Designing a minibinder against 6,7-dimethyl-8-ribityllumazine synthase

The target is a bacterial 6,7-dimethyl-8-ribityllumazine synthase.

Target sequence: MYREINRTQVPQDIAKDFKIAVVYASWHPEIIDKLIEGAKSTAIEANVPEENLQYFQVAGSYEIPQMVECLARSQTYAAIVPLGCVVQGRTNHFDLICNMLSTSLDQIGRKHAVAVSFGIVTAKDMDQAISRADGTKGNKGQEAMNAALSLAVSMKSAQ

Starting binder sequence: SEIEEALAKVEAQIIAIAPKLHKAQEIMFELEDKIDEAEERGESKDSKNMKELEKAFEAVDKAESKLVEEAFKLHEMKRVLEELIEALKAAQ

All structures and binding effects described here are predicted by computation, not measured in a laboratory.

Design 1. K20->Q changes a residue in the binder's first helix that has no consistent contact with the target. The substitution is expected to leave binding about as is. Glutamine finds no lasting partner either, which probably explains the indifference. The starting binder remains the parent sequence.

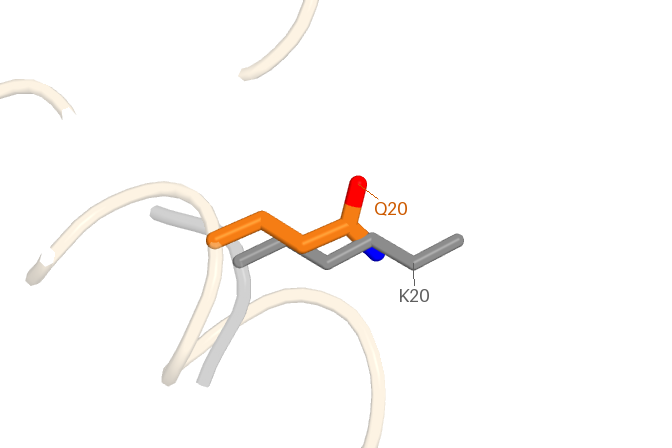
K20->Q, with no target residue near enough to draw; close-ups show the old side chain in gray, the new in orange and target residues in blue. The close-ups each come from a single predicted structure, whose polar contacts are dashed; the discussion ignores those that don't recur across predictions.

Design 2. V68->L enlarges a second-helix residue that rests against target L96 and I97. Predicted binding, given this substitution, stays roughly level. Leucine plausibly suits these hydrophobic neighbors, but the modelled arrangement is too uncertain to assign contacts. The parent sequence is unchanged.

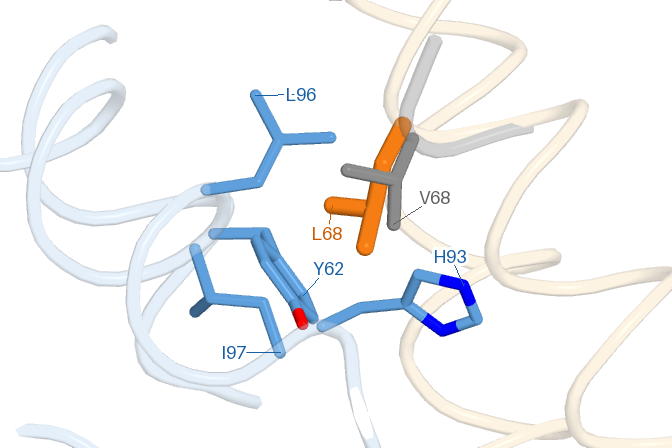
V68->L with target Y62, H93, L96 and I97.

Design 3. E32->M replaces a first-helix glutamate that lies against target loop residue R90 and hydrogen-bonds to its backbone. With methionine, the binder is predicted to hold the target less firmly. No reliable complex emerges, though losing the carboxylate is a likely cause. The substitution is dropped.

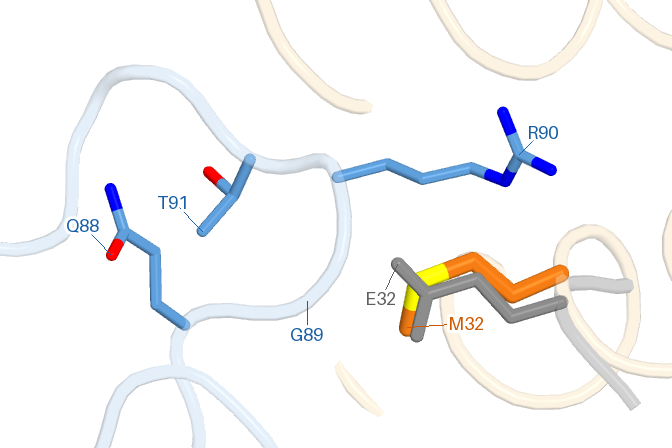
E32->M with target Q88, G89, R90 and T91.

Design 4. E32->D shortens the same acid beside target R90, and F72->L replaces a second-helix ring touching target L96. The pair is expected to leave binding much as it is. D32 trades the backbone hydrogen bond for a salt bridge to R90, and L72 reaches target L96 and M100. Binder I35 and F57 gain contacts with target R90 and T91, respectively. Both substitutions preserve chemical character, which may explain the tie. Neither is kept.

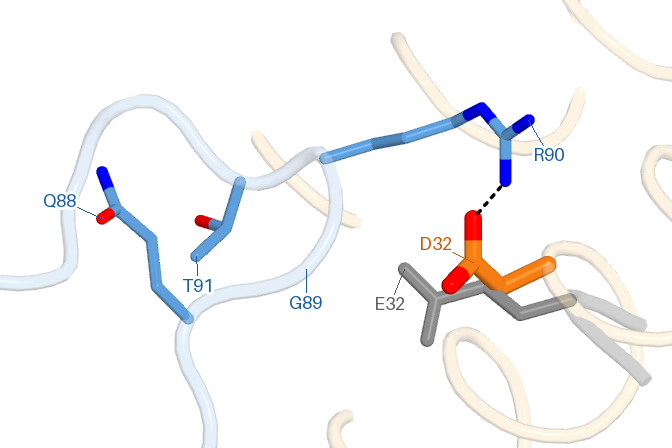
E32->D with target Q88, G89, R90 and T91.

Design 5. E32->V removes the acid that bonds to the target R90 backbone, while E69->R reverses the charge of a second-helix binder residue that grazes target L96. Computed binding drops, and the binder cannot be placed with confidence. Valine cannot supply the hydrogen bond, consistent with design 3, but R69 may share the blame. The parent sequence stands.

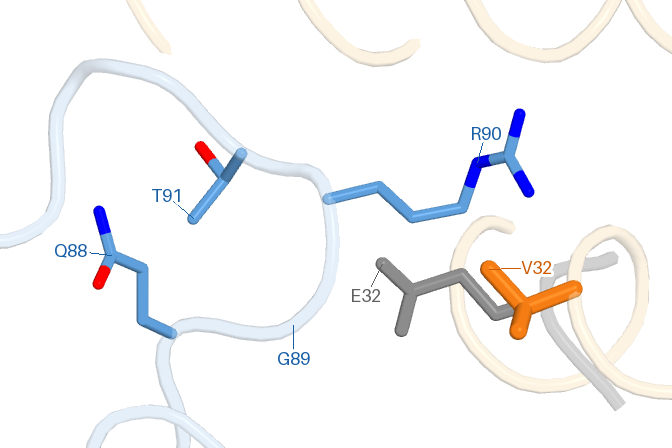
E32->V with target Q88, G89, R90 and T91.

Design 6. H75->T shrinks a second-helix residue in contact with target M100. With threonine, the modelled binder holds the target about as firmly. Its placement is uncertain, so this only hints that the histidine contributes little here. H75 is retained.

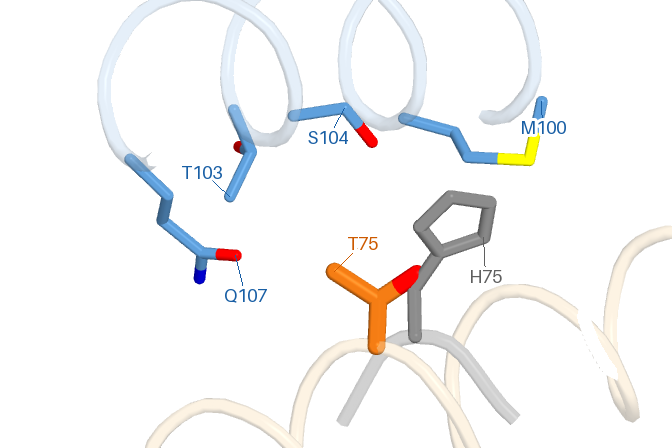
H75->T with target M100, T103, S104 and Q107.

Design 7. Q25->E and I35->L alter first-helix residues that only brush target Y62 and R90, respectively, and V68->L alters the residue against target L96 and I97. Together they are expected to improve binding. E25 settles against Y62, L35 against R90, and L68 extends to target M100. Binder A18 gains contact with target Y62, and binder F57 and D61 with target T91, while binder H75 and R79 lose target M100 and Q107. Closer packing may explain the gain, but no single substitution earns the credit, and V68->L alone was neutral. This becomes the parent sequence.

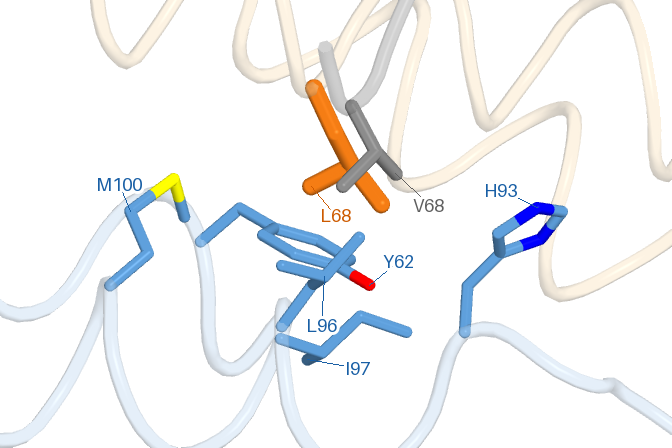
V68->L with target Y62, H93, L96, I97 and M100.

Design 8. L21->K changes a first-helix leucine against target Y62, M28->D a residue without a regular target partner, and S65->H a second-helix serine hydrogen-bonded to target H93. Predicted binding falls, with no trustworthy structure to inspect. A charge beside Y62, crowding at H93 or aspartate's poor helix propensity could each contribute. All three are discarded.

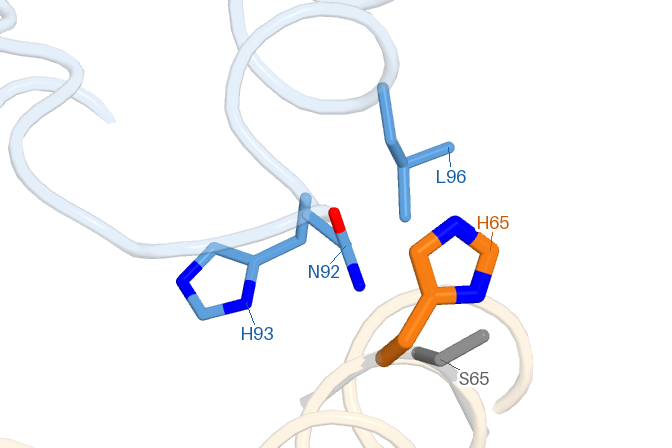
S65->H with target N92, H93 and L96.

Design 9. K78->E reverses a second-helix charge that forms a salt bridge with target E69 and sits near the similarly charged target R73. With glutamate, the binder is predicted to grip the target less firmly. The geometry is unresolved, but attraction to E69 presumably turns into repulsion. K78 stays.

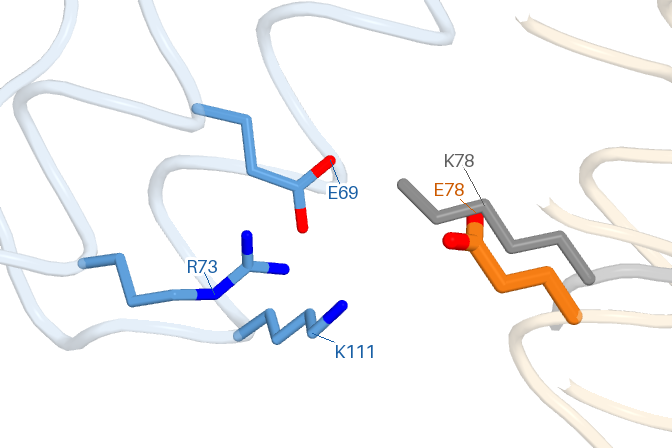
K78->E with target E69, R73 and K111.

Design 10. A18->D replaces a small first-helix residue nestled against target Y62 and E63. This is expected to weaken binding. The model offers no dependable placement, though a larger, acidic side chain would probably crowd the site and repel E63. The parent sequence keeps its alanine.

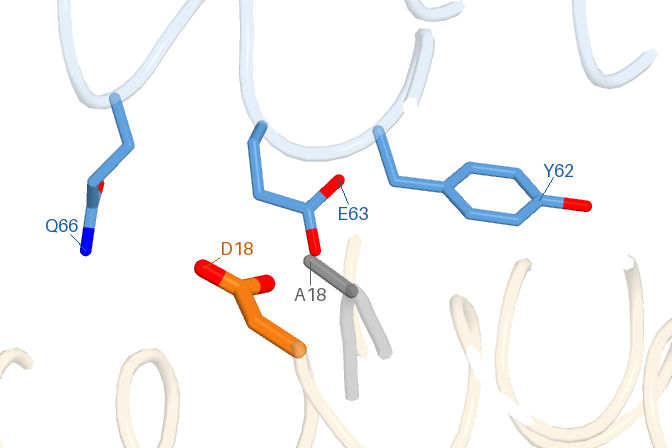
A18->D with target Y62, E63 and Q66.

Design 11. E32->W puts a bulky ring in place of the glutamate that contacts target G89 and R90 and bonds to the R90 backbone. Modelled binding drops, and the complex is poorly defined. Like methionine and valine, tryptophan lacks the carboxylate that this loop appears to favor. It is not kept.

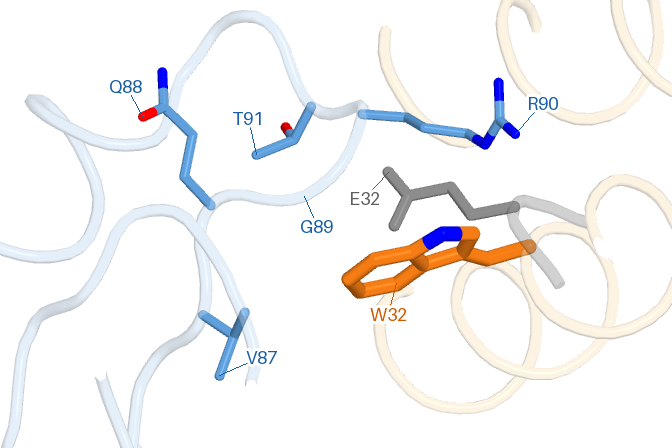
E32->W with target V87, Q88, G89, R90 and T91.

Design 12. E26->S shortens a first-helix side chain lying along target loop residue W27. With serine, the binder's predicted hold on the target loosens. The binding arrangement is in doubt, but serine is probably too short to cover the indole ring. The parent sequence is unchanged.

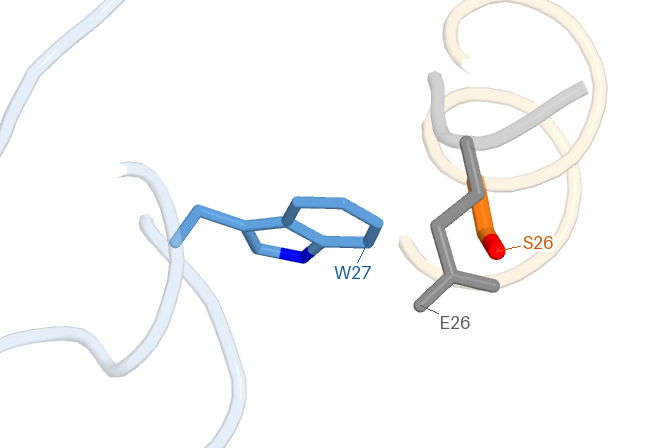
E26->S with target W27.

Design 13. E32->D shortens the acid at target G89 and R90, and E64->F replaces a second-helix glutamate hydrogen-bonded to target Y62. The pair is expected to improve binding greatly. D32 keeps the earlier contacts and adds a salt bridge and a hydrogen bond from its own backbone to R90. F64 sits among target Y62, H93 and I97, while binder D61 and S65 lose hydrogen bonds to H93. An aromatic ring plausibly suits this largely nonpolar site better than an acid. E32->D brought no gain in design 4, but that background differed, so credit cannot be divided. Both enter the parent sequence.

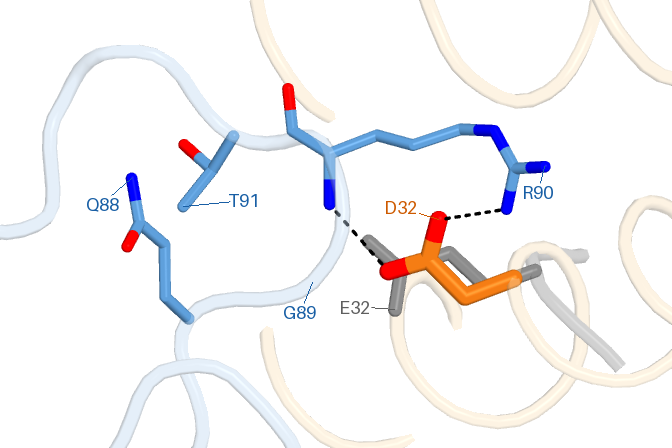
E32->D with target Q88, G89, R90 and T91.

Design 14. E26->K reverses the charge of the residue along target W27. Computed binding rises. K26 maintains that contact, while binder E25 loses a hydrogen bond to target Y62, so the contacts alone do not explain the gain. Lysine has the length that serine lacked, and its positive charge may favor the aromatic ring. It is carried forward.

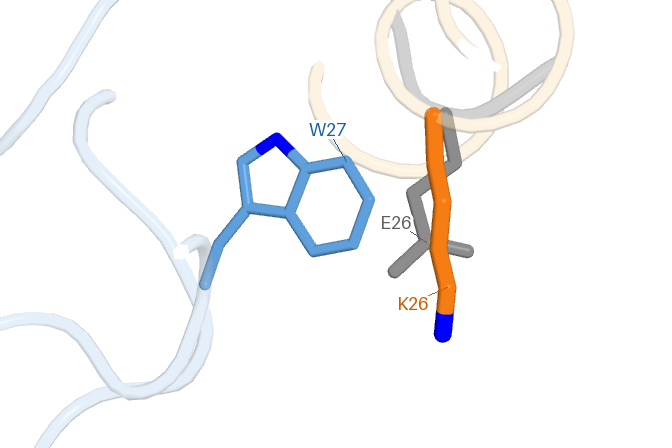
E26->K with target W27.

Design 15. L21->K changes the leucine against target Y62, and F72->Y the ring against target L96 and M100. E82->V removes a second-helix acid that forms a salt bridge with target K111 and lies near target E69. With all three, the binder is predicted to hold the target far less firmly. K21 still touches Y62, but Y72 loses L96, and V82 only skims target R73 and K111. The broken salt bridge and added polarity at hydrophobic contacts are plausible causes, though they cannot be separated. None is kept.

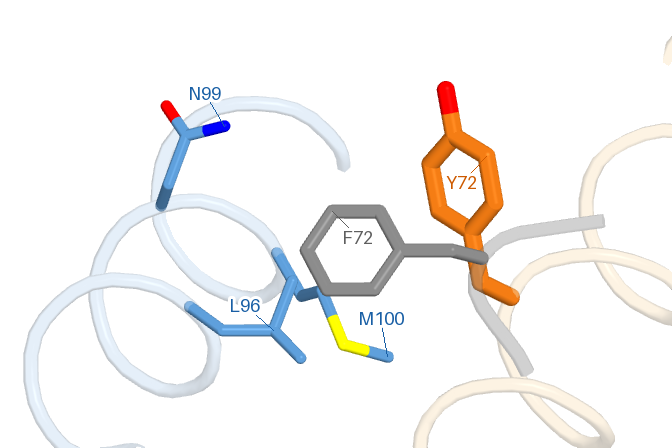
F72->Y with target L96, N99 and M100.

Design 16. K78->H replaces the lysine that pairs with target E69 near target R73. This is expected to weaken binding. Histidine, shorter and mostly uncharged, scarcely reaches E69. Together with design 9, this suggests that the salt bridge matters. The parent sequence retains K78.

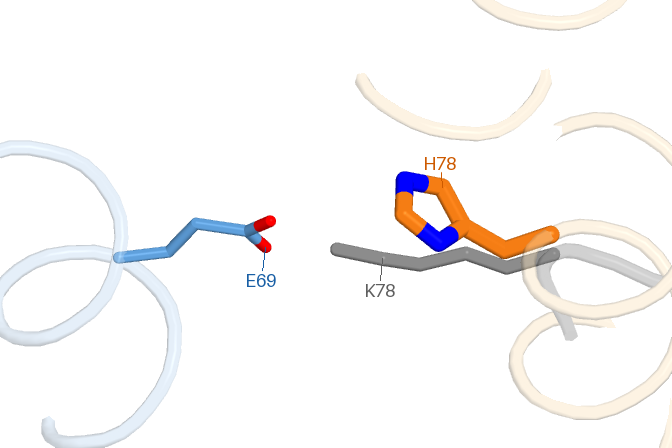
K78->H with target E69.

Design 17. E82->D shortens the acid paired with target K111 and close to target E69. Predicted binding rises. D82 keeps the same partners, so any benefit may be indirect. Binder A71 now touches target M100, binder H75 hydrogen-bonds to target S104, and binder E25 regains its bond to target Y62. Binder K78 also no longer sits close to target R73. A subtly better seating of the helices is a possible explanation. This becomes the parent sequence.

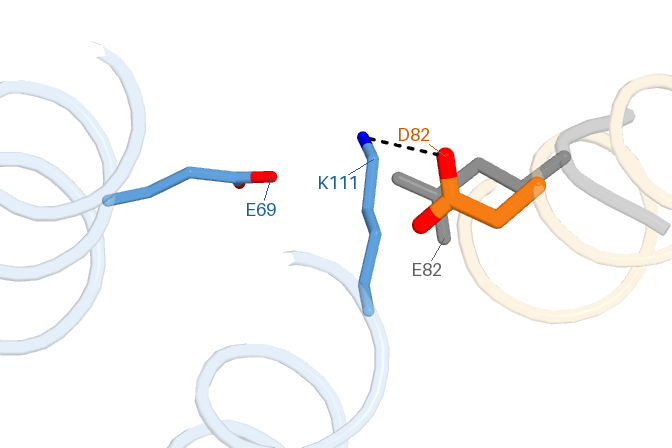
E82->D with target E69 and K111.

Design 18. F29->W enlarges a first-helix ring touching target W27, H28, V87 and M126, while F64->L shrinks the one among target Y62, H93 and I97. With both, the modelled binder holds the target much less firmly. W29 retains only W27 and V87, and L64 only H93. Binder H22, D32 and A71 lose contact with target G60, G89 and M100, respectively, although binder D61 gains a backbone hydrogen bond to H93. Phenylalanine seems to fit both sites better, but either substitution could dominate the loss. Both are discarded.

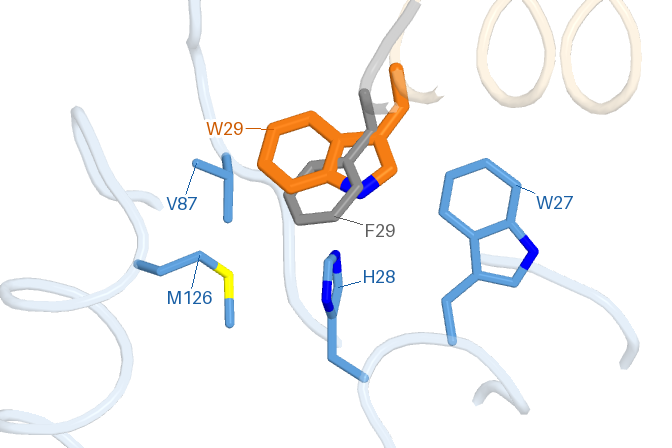
F29->W with target W27, H28, V87 and M126.

The best binder overall is design 17, carrying Q25->E, E26->K, E32->D, I35->L, E64->F, V68->L and E82->D. It is predicted to bind far better than the starting binder, with a confidently modelled interface.

Final binder sequence: SEIEEALAKVEAQIIAIAPKLHKAEKIMFELDDKLDEAEERGESKDSKNMKELEKAFEAVDKAFSKLLEEAFKLHEMKRVLDELIEALKAAQ

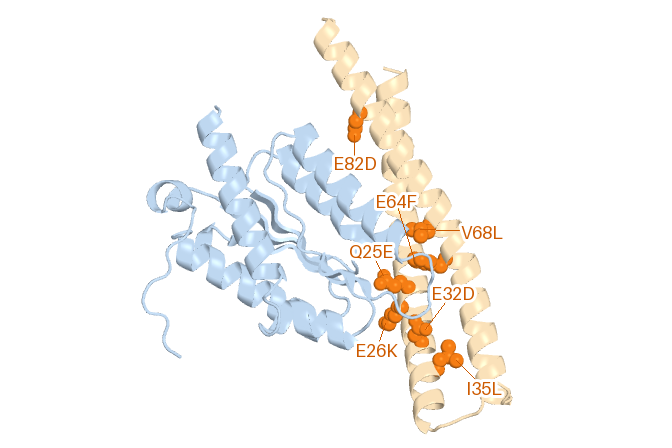
The final complex, with the target in pale blue, the binder in pale orange and side chains that differ from the start as orange spheres.

Against this target, the predictions favor a hydrophobic center flanked by matched charges. Binder F64, L68 and F72 cover target Y62, H93, L96, I97 and M100, with binder L21 and a small A18 also against Y62. Binder F29 fits among target W27, H28, V87 and M126, and position 26 favors a long side chain against W27, with lysine the best tried. On one flank, target R90 calls for an acid at binder position 32, joined in the final model by binder D36 and E39. On the other, binder K78 pairs with target E69, and an acid at binder position 82, preferably aspartate, pairs with target K111.

The predictions disfavor nonpolar residues at binder position 32, aspartate at 18, serine at 26, and losing the positive charge at 78. Lysine at 21, valine at 82 and replacing the phenylalanines at 29 and 64 also look risky, though that evidence comes only from combined substitutions.